# Mutating a nanobody against a RelE/ParE family toxin

The target is a type II toxin-antitoxin system RelE/ParE family toxin: MPPVPIRVRPRARRDIDAAFGHYLGEAGVEVALHFADEVEQALHLLARQPGLGSHRHAAWLRWPALRSWPLRPWPYVVLYQQLQDHLDIVRVLHTARDIAASLAGADDQG

The starting binder is a 114-residue nanobody (VHH): QVQLVESGGGLVQAGGSLRLSCAASGSGGIIFKMGWYRQAPGKQRELVAAIYLNVLIEYADSVKGRFTLSRDNAKNTVYLQMNSLKPEDTAVYYCNVGAGGEYWGQGTQVTVSS

Predicted structure:
């Protein structure tokens, strides 16, 4: 299937940069680069197949289009939605994070 | 669908300086990598410098301290400042961008005379 254009929200970009920096500091360059490669591969896959992610959070967050895609084996999840003309990458969050609080901006500065 | 526009190559005497630039344009998305590779005659293409996710800058050992990579995120442009150039830096320099795929510029010749 042809890929849809990807748009990464500034906050999601900061999420990815922060996760990369975490692995760089804690586990070294090789691990950090593997993480970055896995994020890139995941976004590329979702651009080709936007329907792969789970709707599991959509109802209780009152966000019908929201999907989640796990970055196995990393403890992160990609939160995204397909809009009319692009794939909107909303956040990339550690799986231990409170998703509702994170989407409301309680744990970041914007 | 990323398009790359390279500039800044040329002929320079040993000890001189050049500045390369590469502007990336096209559909939106995250640019995971921007950088420069080079290929001298009869040699394989090698990394010169790359920036990953605005966090990590890597340099080839042979250029550390002489070359500086910088990035302008607003313009999606990467710059390579090359100082103290040596004849061994003579090569075609290629812009490389990772953004949901791998993209290469057409290459710009850098020639350093003795």
């Amino acid at each position: 299937m042809p890929p849809v254009p990807i748009r990464v929200r500034p906050r999601a970009r900061r999420d990815i940069d922060a996760a990369f920096g975490h692995y760089l500091g804690e586990a070294g360059v090789e691990v950090a680069l593997h993480f970055a490669d896995e994020v890139e591969q995941a976004l590329h896959l979702l651009a080709r197949q936007p329907g792969l992610g789970s709707h599991r959070h959509a109802a209780w967050l009152r966000w019908p289009a929201l999907r989640s895609w796990p970055l196995r084996p990393w403890p992160y999840v990609v939160l995204y939605q397909q809009l009319q003309d692009h794939l909107d990458i909303v956040r990339v969050l550690h799986t231990a994070r409170d998703i509702a609080a994170s989407l409301a901006g309680a744990d970041d500065q914007g | 669908q990323v398009q790359l526009v390279e500039s800044g190559g040329g002929l320079v005497q040993a000890g001189g300086s050049l500045r390369l630039s590469c502007a990336a344009s096209g559909s939106g998305g995250i640019i995971f990598k921007m950088g420069w590779y080079r290929q001298a005659p009869g040699k394989q293409r090698e990394l010169v410098a790359a920036i990953y996710l605005n966090v990590l800058i890597e340099y080839a050992d042979s250029v550390k301290g002489r070359f500086t990579l910088s990035r302008d995120n607003a313009k999606n442009t990467v710059y390579l400042q090359m100082n103290s150039l040596k004849p061994e830096d003579t090569a075609v320099y290629y812009c490389n961008v990772g953004a949901g795929g791998e993209y290469w510029g057409q290459g710009t010749q850098v020639t350093v005379s003795s």

The site is mostly helical. It includes hydrophobic target residues such as I16, F20, L24, L33 and V39, with V8 on a strand, and the charged R13, D17, D37 and E40. The binder meets it with CDR1 (I30, F32), CDR2 (Y52, L53, V55, L56) and CDR3 (G100).

Numbering is sequential along each chain, and residues below belong to the binder unless marked as the target's. All structures and outcomes are computed predictions, with no experimental measurements behind them. Each trial mutates the parent sequence, the best design so far, and is compared with it.

## Trial 1: F32T and L53F

F32 rests against target V39 and E40, and L53 against target I16 and F20. Do F32T and L53F together hurt or help predicted binding?

Result: They hurt it. The variant has no reliably modelled pose, and the effects of the two mutations cannot be separated.

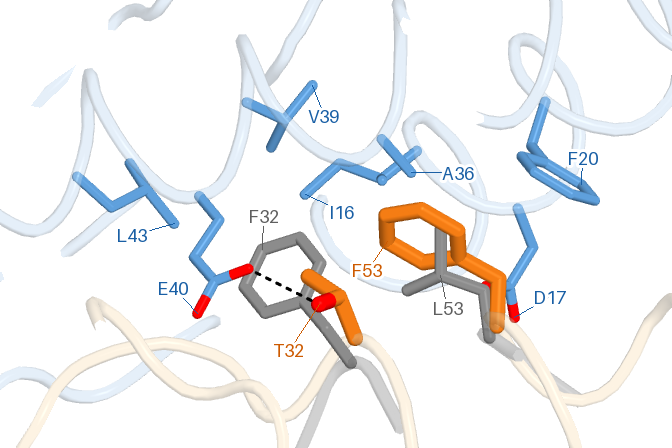
F32T and L53F near target I16, F20, V39 and E40, with old side chains gray, new ones orange and target residues blue. Here and below, any dashes link polar atoms that lie close in one sampled model; the text counts only contacts that most of the models share.

## Trial 2: E58K and G98R

E58 grazes target V29, and G98 grazes target E40. If the binder carried E58K and G98R, would its predicted binding get stronger?

Result: Yes, it would, and both mutations join the parent sequence. R98 forms salt bridges with target D37 and E40, while K58 only brushes target L33 and G100 loses its backbone hydrogen bond to target E40. Pairing a positive charge with the acidic patch plausibly explains the gain, though neither mutation is tested alone.

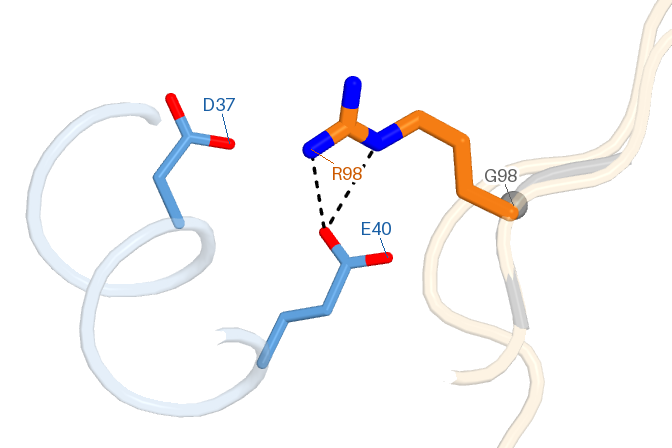
G98R with target D37 and E40.

## Trial 3: F32K

F32 now lies against target V39, E40 and L43. What does F32K do to the modelled strength of the complex?

Result: It weakens the modelled complex greatly. No dependable pose emerges, probably because a charged lysine cannot replace the ring against target V39 and L43, even with an acid nearby.

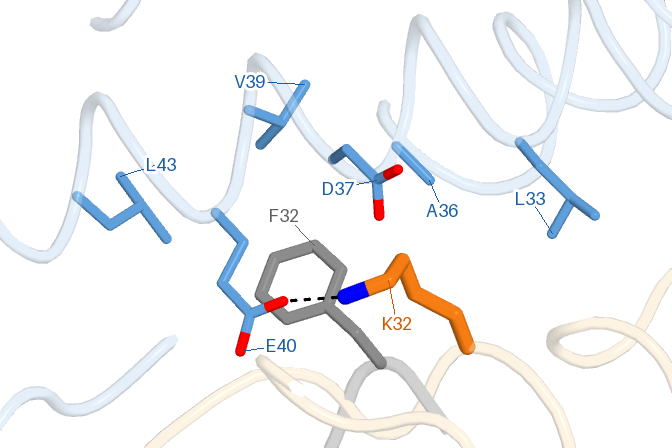
F32K with target D37, V39, E40 and L43.

## Trial 4: L56I

L56, in CDR2, contacts target F20. How would binding shift if the binder took on L56I?

Result: It is predicted to weaken sharply. I56 contacts target L24 instead, and target D17 loses both a hydrogen bond from N54 and its contact with V55. Branching closer to the backbone may displace the loop.

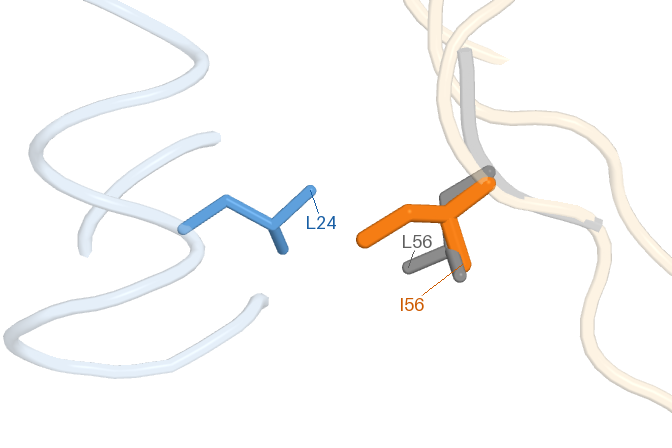
L56I with target L24, the old binder laid onto the new pose.

## Trial 5: I30M

I30, in CDR1, sits against target V8, R13 and I16. Does I30M improve predicted affinity?

Result: Yes, predicted affinity improves, and M30 is carried forward. It touches the same residues, so the contacts alone do not explain the gain. The longer, more flexible methionine may fit among them better.

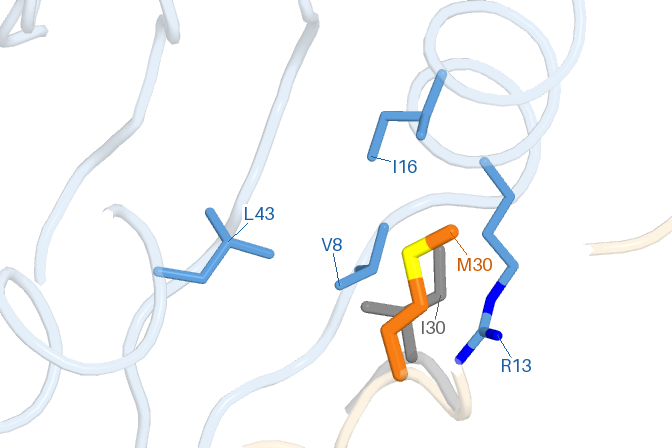
I30M with target V8, R13, I16 and L43.

## Trial 6: L53M

L53 nestles against target I16 and F20. Is predicted binding preserved in the L53M variant?

Result: No, it is reduced. M53 keeps target F20 but trades target I16 for A36. N54 and V55 lose their contacts with target D17, and L56 moves from target L24 to V29 and L33. Leucine's shape appears to help seat CDR2.

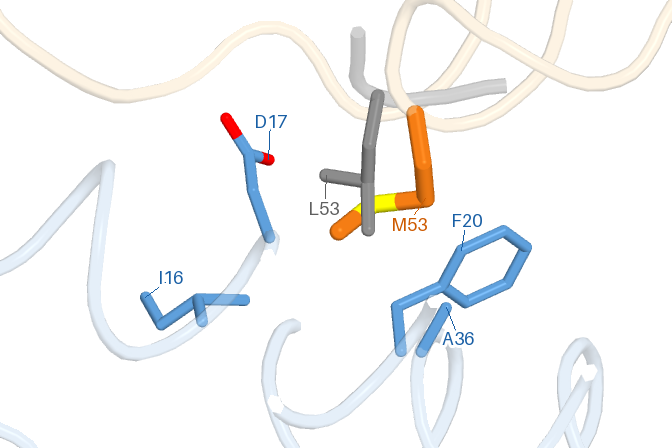
L53M with target I16, D17, F20 and A36.

## Trial 7: F32V

The F32 ring spans target V39, E40 and L43. Does F32V hurt or help predicted binding?

Result: It hurts it badly. V32 contacts target A36 and E40 but no longer V39 or L43. Hydrophobic character without the ring's reach seems insufficient.

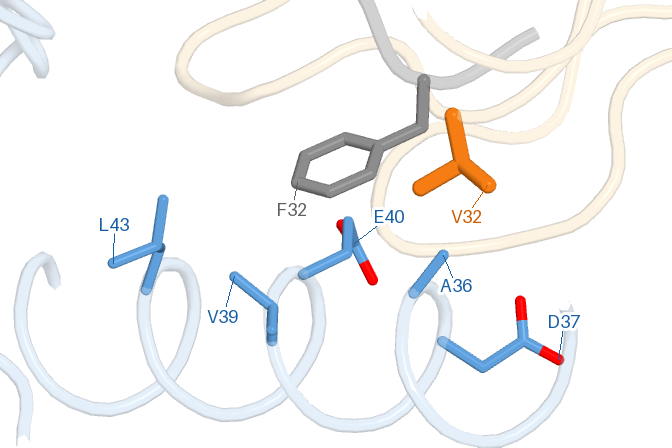
F32V with target A36, V39, E40 and L43.

## Trial 8: Y52W and N54Y

Y52 leans on target L33, and N54 hydrogen-bonds to target D17 through backbone and side chain. With Y52W and N54Y, would predicted binding get stronger?

Result: No, it would weaken instead. W52 still meets target L33, but Y54 bonds to target R13, and V55 also loses target D17. Disengaging from that aspartate may be the cost, although the bulkier tryptophan could contribute.

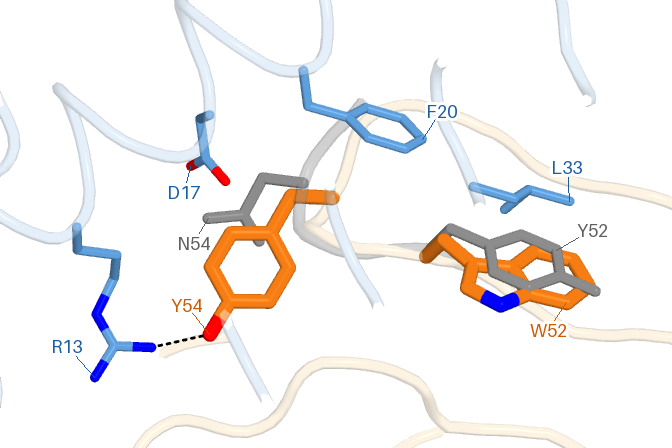
Y52W and N54Y with target R13, D17, F20 and L33.

## Trial 9: Y52S and G101T

Y52 contacts target L33, while G101 in CDR3 just reaches target E40. What do Y52S and G101T do to the predicted strength of the complex?

Result: They weaken it greatly, leaving no trustworthy pose. Serine may be too small and polar to cover target L33, or threonine may strain CDR3.

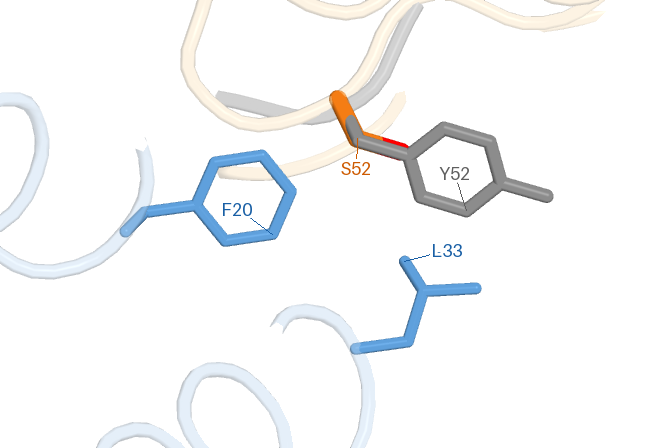
Y52S with target F20 and L33, the variant laid onto the earlier design's pose.

## Trial 10: L53F

L53 fits against target I16 and F20. How would binding shift with L53F alone?

Result: It is expected to weaken severely. The binder cannot be placed with confidence, which suggests that a rigid ring is too bulky for the space leucine fills.

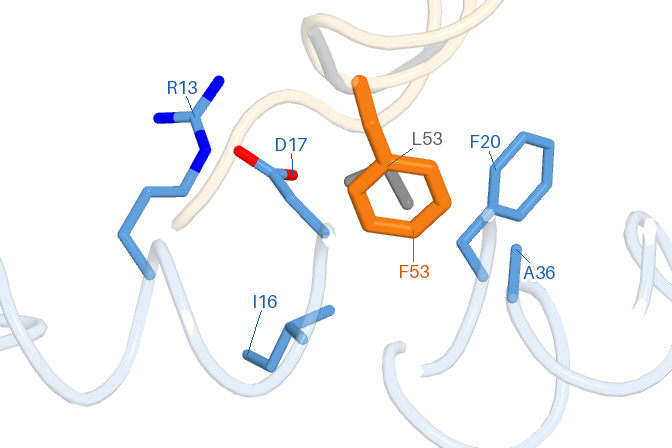
L53F with target R13, I16, D17, F20 and A36.

## Trial 11: G28R and L56K

G28, in CDR1, makes no consistent target contact, while L56 covers target F20 and L24. Do G28R and L56K improve predicted affinity?

Result: No, predicted affinity drops steeply, and no reliable pose is found. A charge against the hydrophobic target F20 and L24 is a likely cause, though G28R may share the blame.

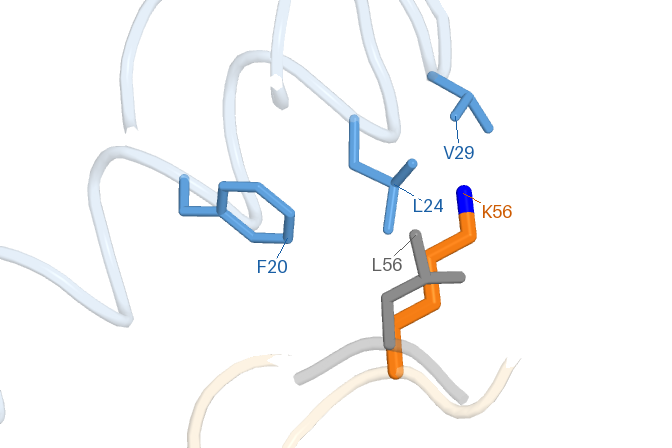
L56K with target F20, L24 and V29, the variant laid onto the earlier design's pose.

## Trial 12: G28Y and R98K

G28 has no lasting target contact, and R98 forms salt bridges with target D37 and E40. Is predicted binding preserved with G28Y and R98K?

Result: It is preserved and improved, and both mutations enter the parent sequence. K98 keeps the salt bridges, Y28 brushes target I6, and A99 gains a backbone hydrogen bond to target E40. Lysine may let CDR3 settle more closely, but either mutation could be responsible.

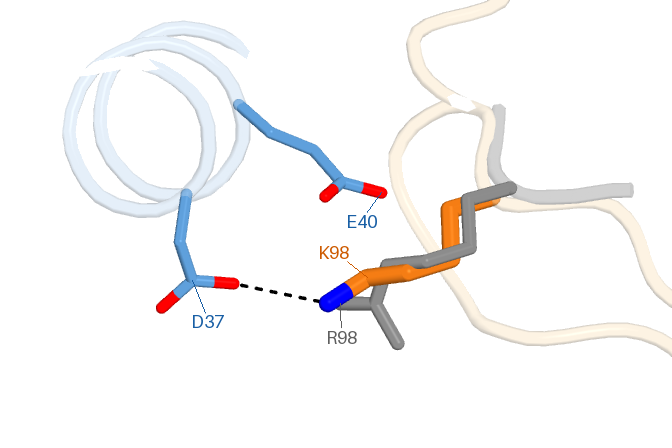
R98K with target D37 and E40.

## Trial 13: S27V and V55P

S27 makes no regular target contact, whereas V55 lies against target D17 and F20. Do S27V and V55P hurt or help predicted binding?

Result: They hurt it greatly. Neither new residue holds a target contact, L53 loses target I16, and N54 loses its bond to target D17. New contacts with target P5, A36 and F20 apparently do not compensate. Proline may distort CDR2, though its effect is not isolated.

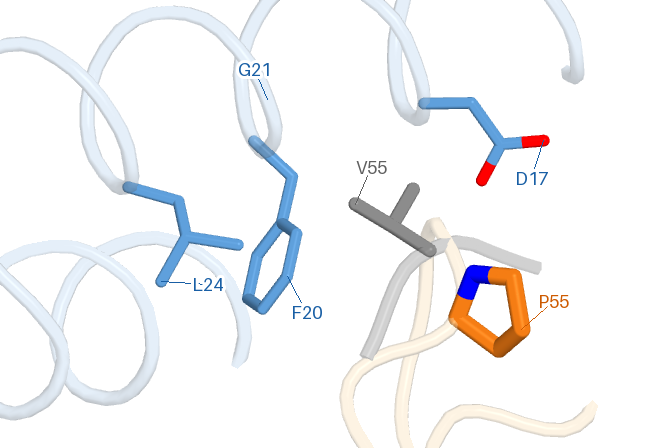
V55P with target D17, F20, G21 and L24.

## Trial 14: M30E

M30 lies among target V8, R13 and I16. What does M30E do to the computed strength of the complex?

Result: It weakens it sharply. E30 keeps target V8 and gains a salt bridge with target R13, but loses target I16. The ion pair probably cannot repay the cost of putting a charge in a largely hydrophobic spot.

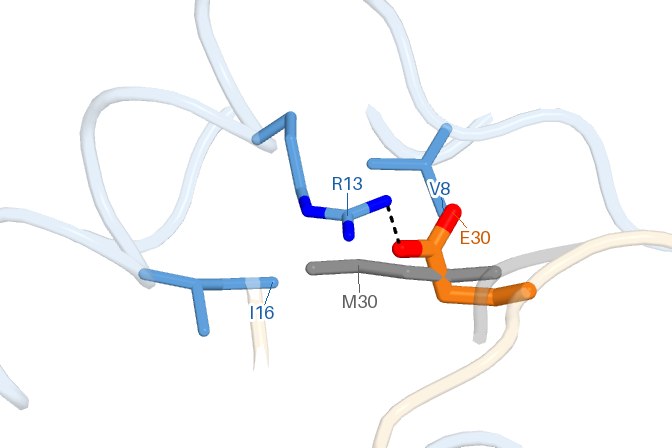
M30E with target V8, R13 and I16.

## Trial 15: S27V and N54T

S27 has no stable partner on the target, and N54 hydrogen-bonds to target D17. How would binding shift with S27V and N54T?

Result: It is predicted to weaken greatly. T54 only grazes target D17, V55 loses that residue, and L53 loses target I16. G29 gains a backbone hydrogen bond with target I6, and L56 reaches target L33. Since V27 stays unengaged, N54T is the likelier cause.

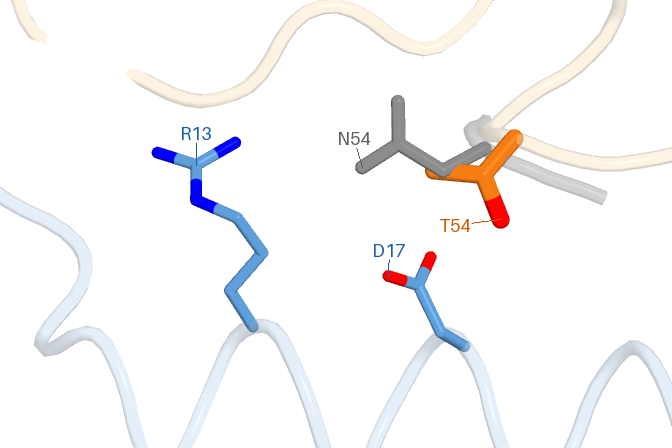
N54T with target R13 and D17.

## Trial 16: Y52F

Y52 rests on target L33. Does Y52F, which removes the hydroxyl, improve predicted affinity?

Result: No, predicted affinity is about steady, and the parent sequence keeps Y52. F52 makes the same contact, so the hydroxyl seems dispensable.

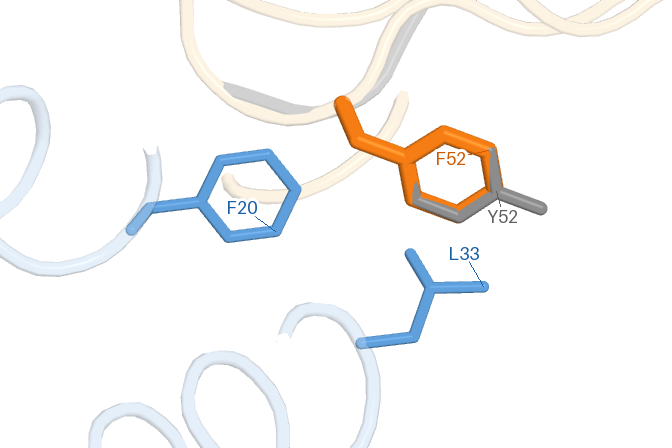
Y52F with target F20 and L33.

## Trial 17: G29R and V55F

G29 lightly touches target I6, V8 and R13, and V55 contacts target D17 and F20. Is predicted binding preserved with G29R and V55F?

Result: No, it is much reduced. R29 grazes only target I6, and F55 contacts target F20 and G21. N54 gains a hydrogen bond to target R13, but binder R71 also comes near that arginine. Charge repulsion and added bulk may both contribute.

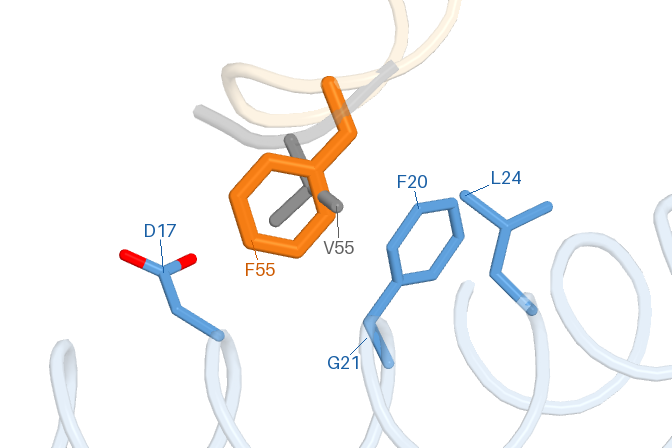
V55F with target D17, F20, G21 and L24.

## Trial 18: F32G and Y52Q

F32 covers target V39, E40 and L43, and Y52 covers target L33. Do F32G and Y52Q hurt or help predicted binding?

Result: They hurt it severely. No credible pose remains, presumably because removing both rings takes away too much hydrophobic surface.

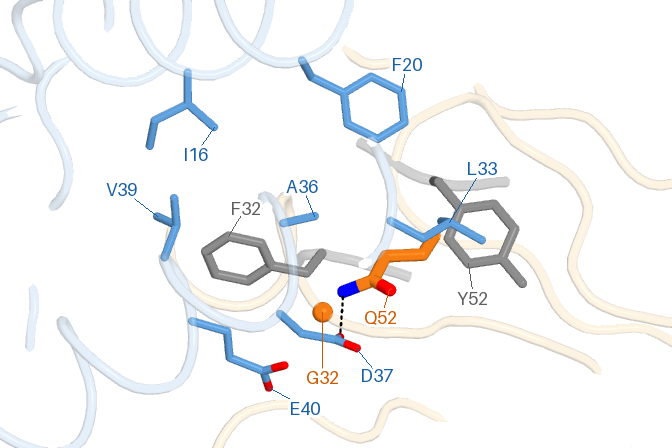
F32G and Y52Q with target F20, L33, V39 and E40.

## Trial 19: Y52H and N54H

Y52 touches target L33, and N54 bonds to target D17. If the binder carried Y52H and N54H, would predicted binding get stronger?

Result: No, it would weaken. H52 still contacts target L33 and H54 still hydrogen-bonds to target D17, so the contacts do not explain the decline.

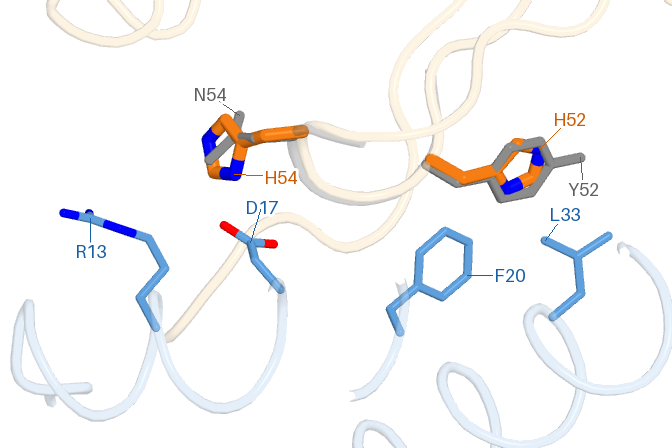
Y52H and N54H with target R13, D17, F20 and L33.

## The best design

The best design comes from trial 12 and carries G28Y, I30M, E58K and G98K. It has a confidently modelled interface and is predicted to bind far better than the starting nanobody.

Its sequence is: QVQLVESGGGLVQAGGSLRLSCAASGSYGMIFKMGWYRQAPGKQRELVAAIYLNVLIKYADSVKGRFTLSRDNAKNTVYLQMNSLKPEDTAVYYCNVKAGGEYWGQGTQVTVSS

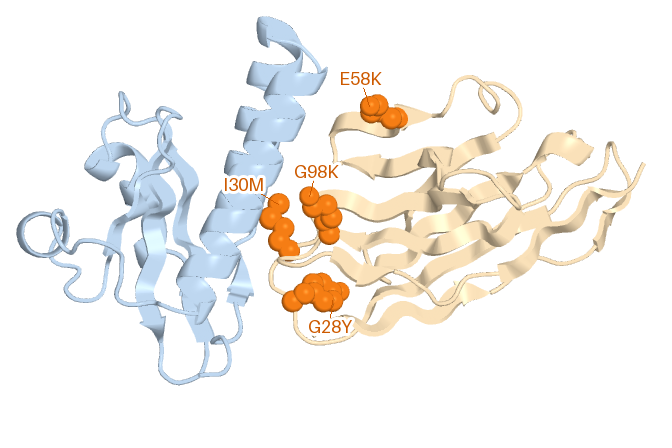
The whole final complex, with the target pale blue, the binder pale orange and side chains that differ from the start as orange spheres.

## What this target wants from a binder

The predictions favor hydrophobic side chains of particular shapes: methionine at 30 against target V8, R13 and I16, phenylalanine at 32 reaching target V39 and L43, and leucines at 53 and 56 around target F20. At 52, tyrosine and phenylalanine serve about equally against target L33.

Beside these, they favor a positive residue at 98 facing target D37 and E40, with CDR3 backbone hydrogen bonds to target E40 and H44. They also favor keeping N54 and V55 next to target D17. The evidence for positions 54, 55 and 98 comes only from paired mutations.

The predictions disfavor charges in the hydrophobic positions 30, 32 and probably 56, smaller residues at 32, and a ring at 53. Even conservative mutations such as L53M and L56I lower predicted binding, so the shape of CDR2 is best left intact.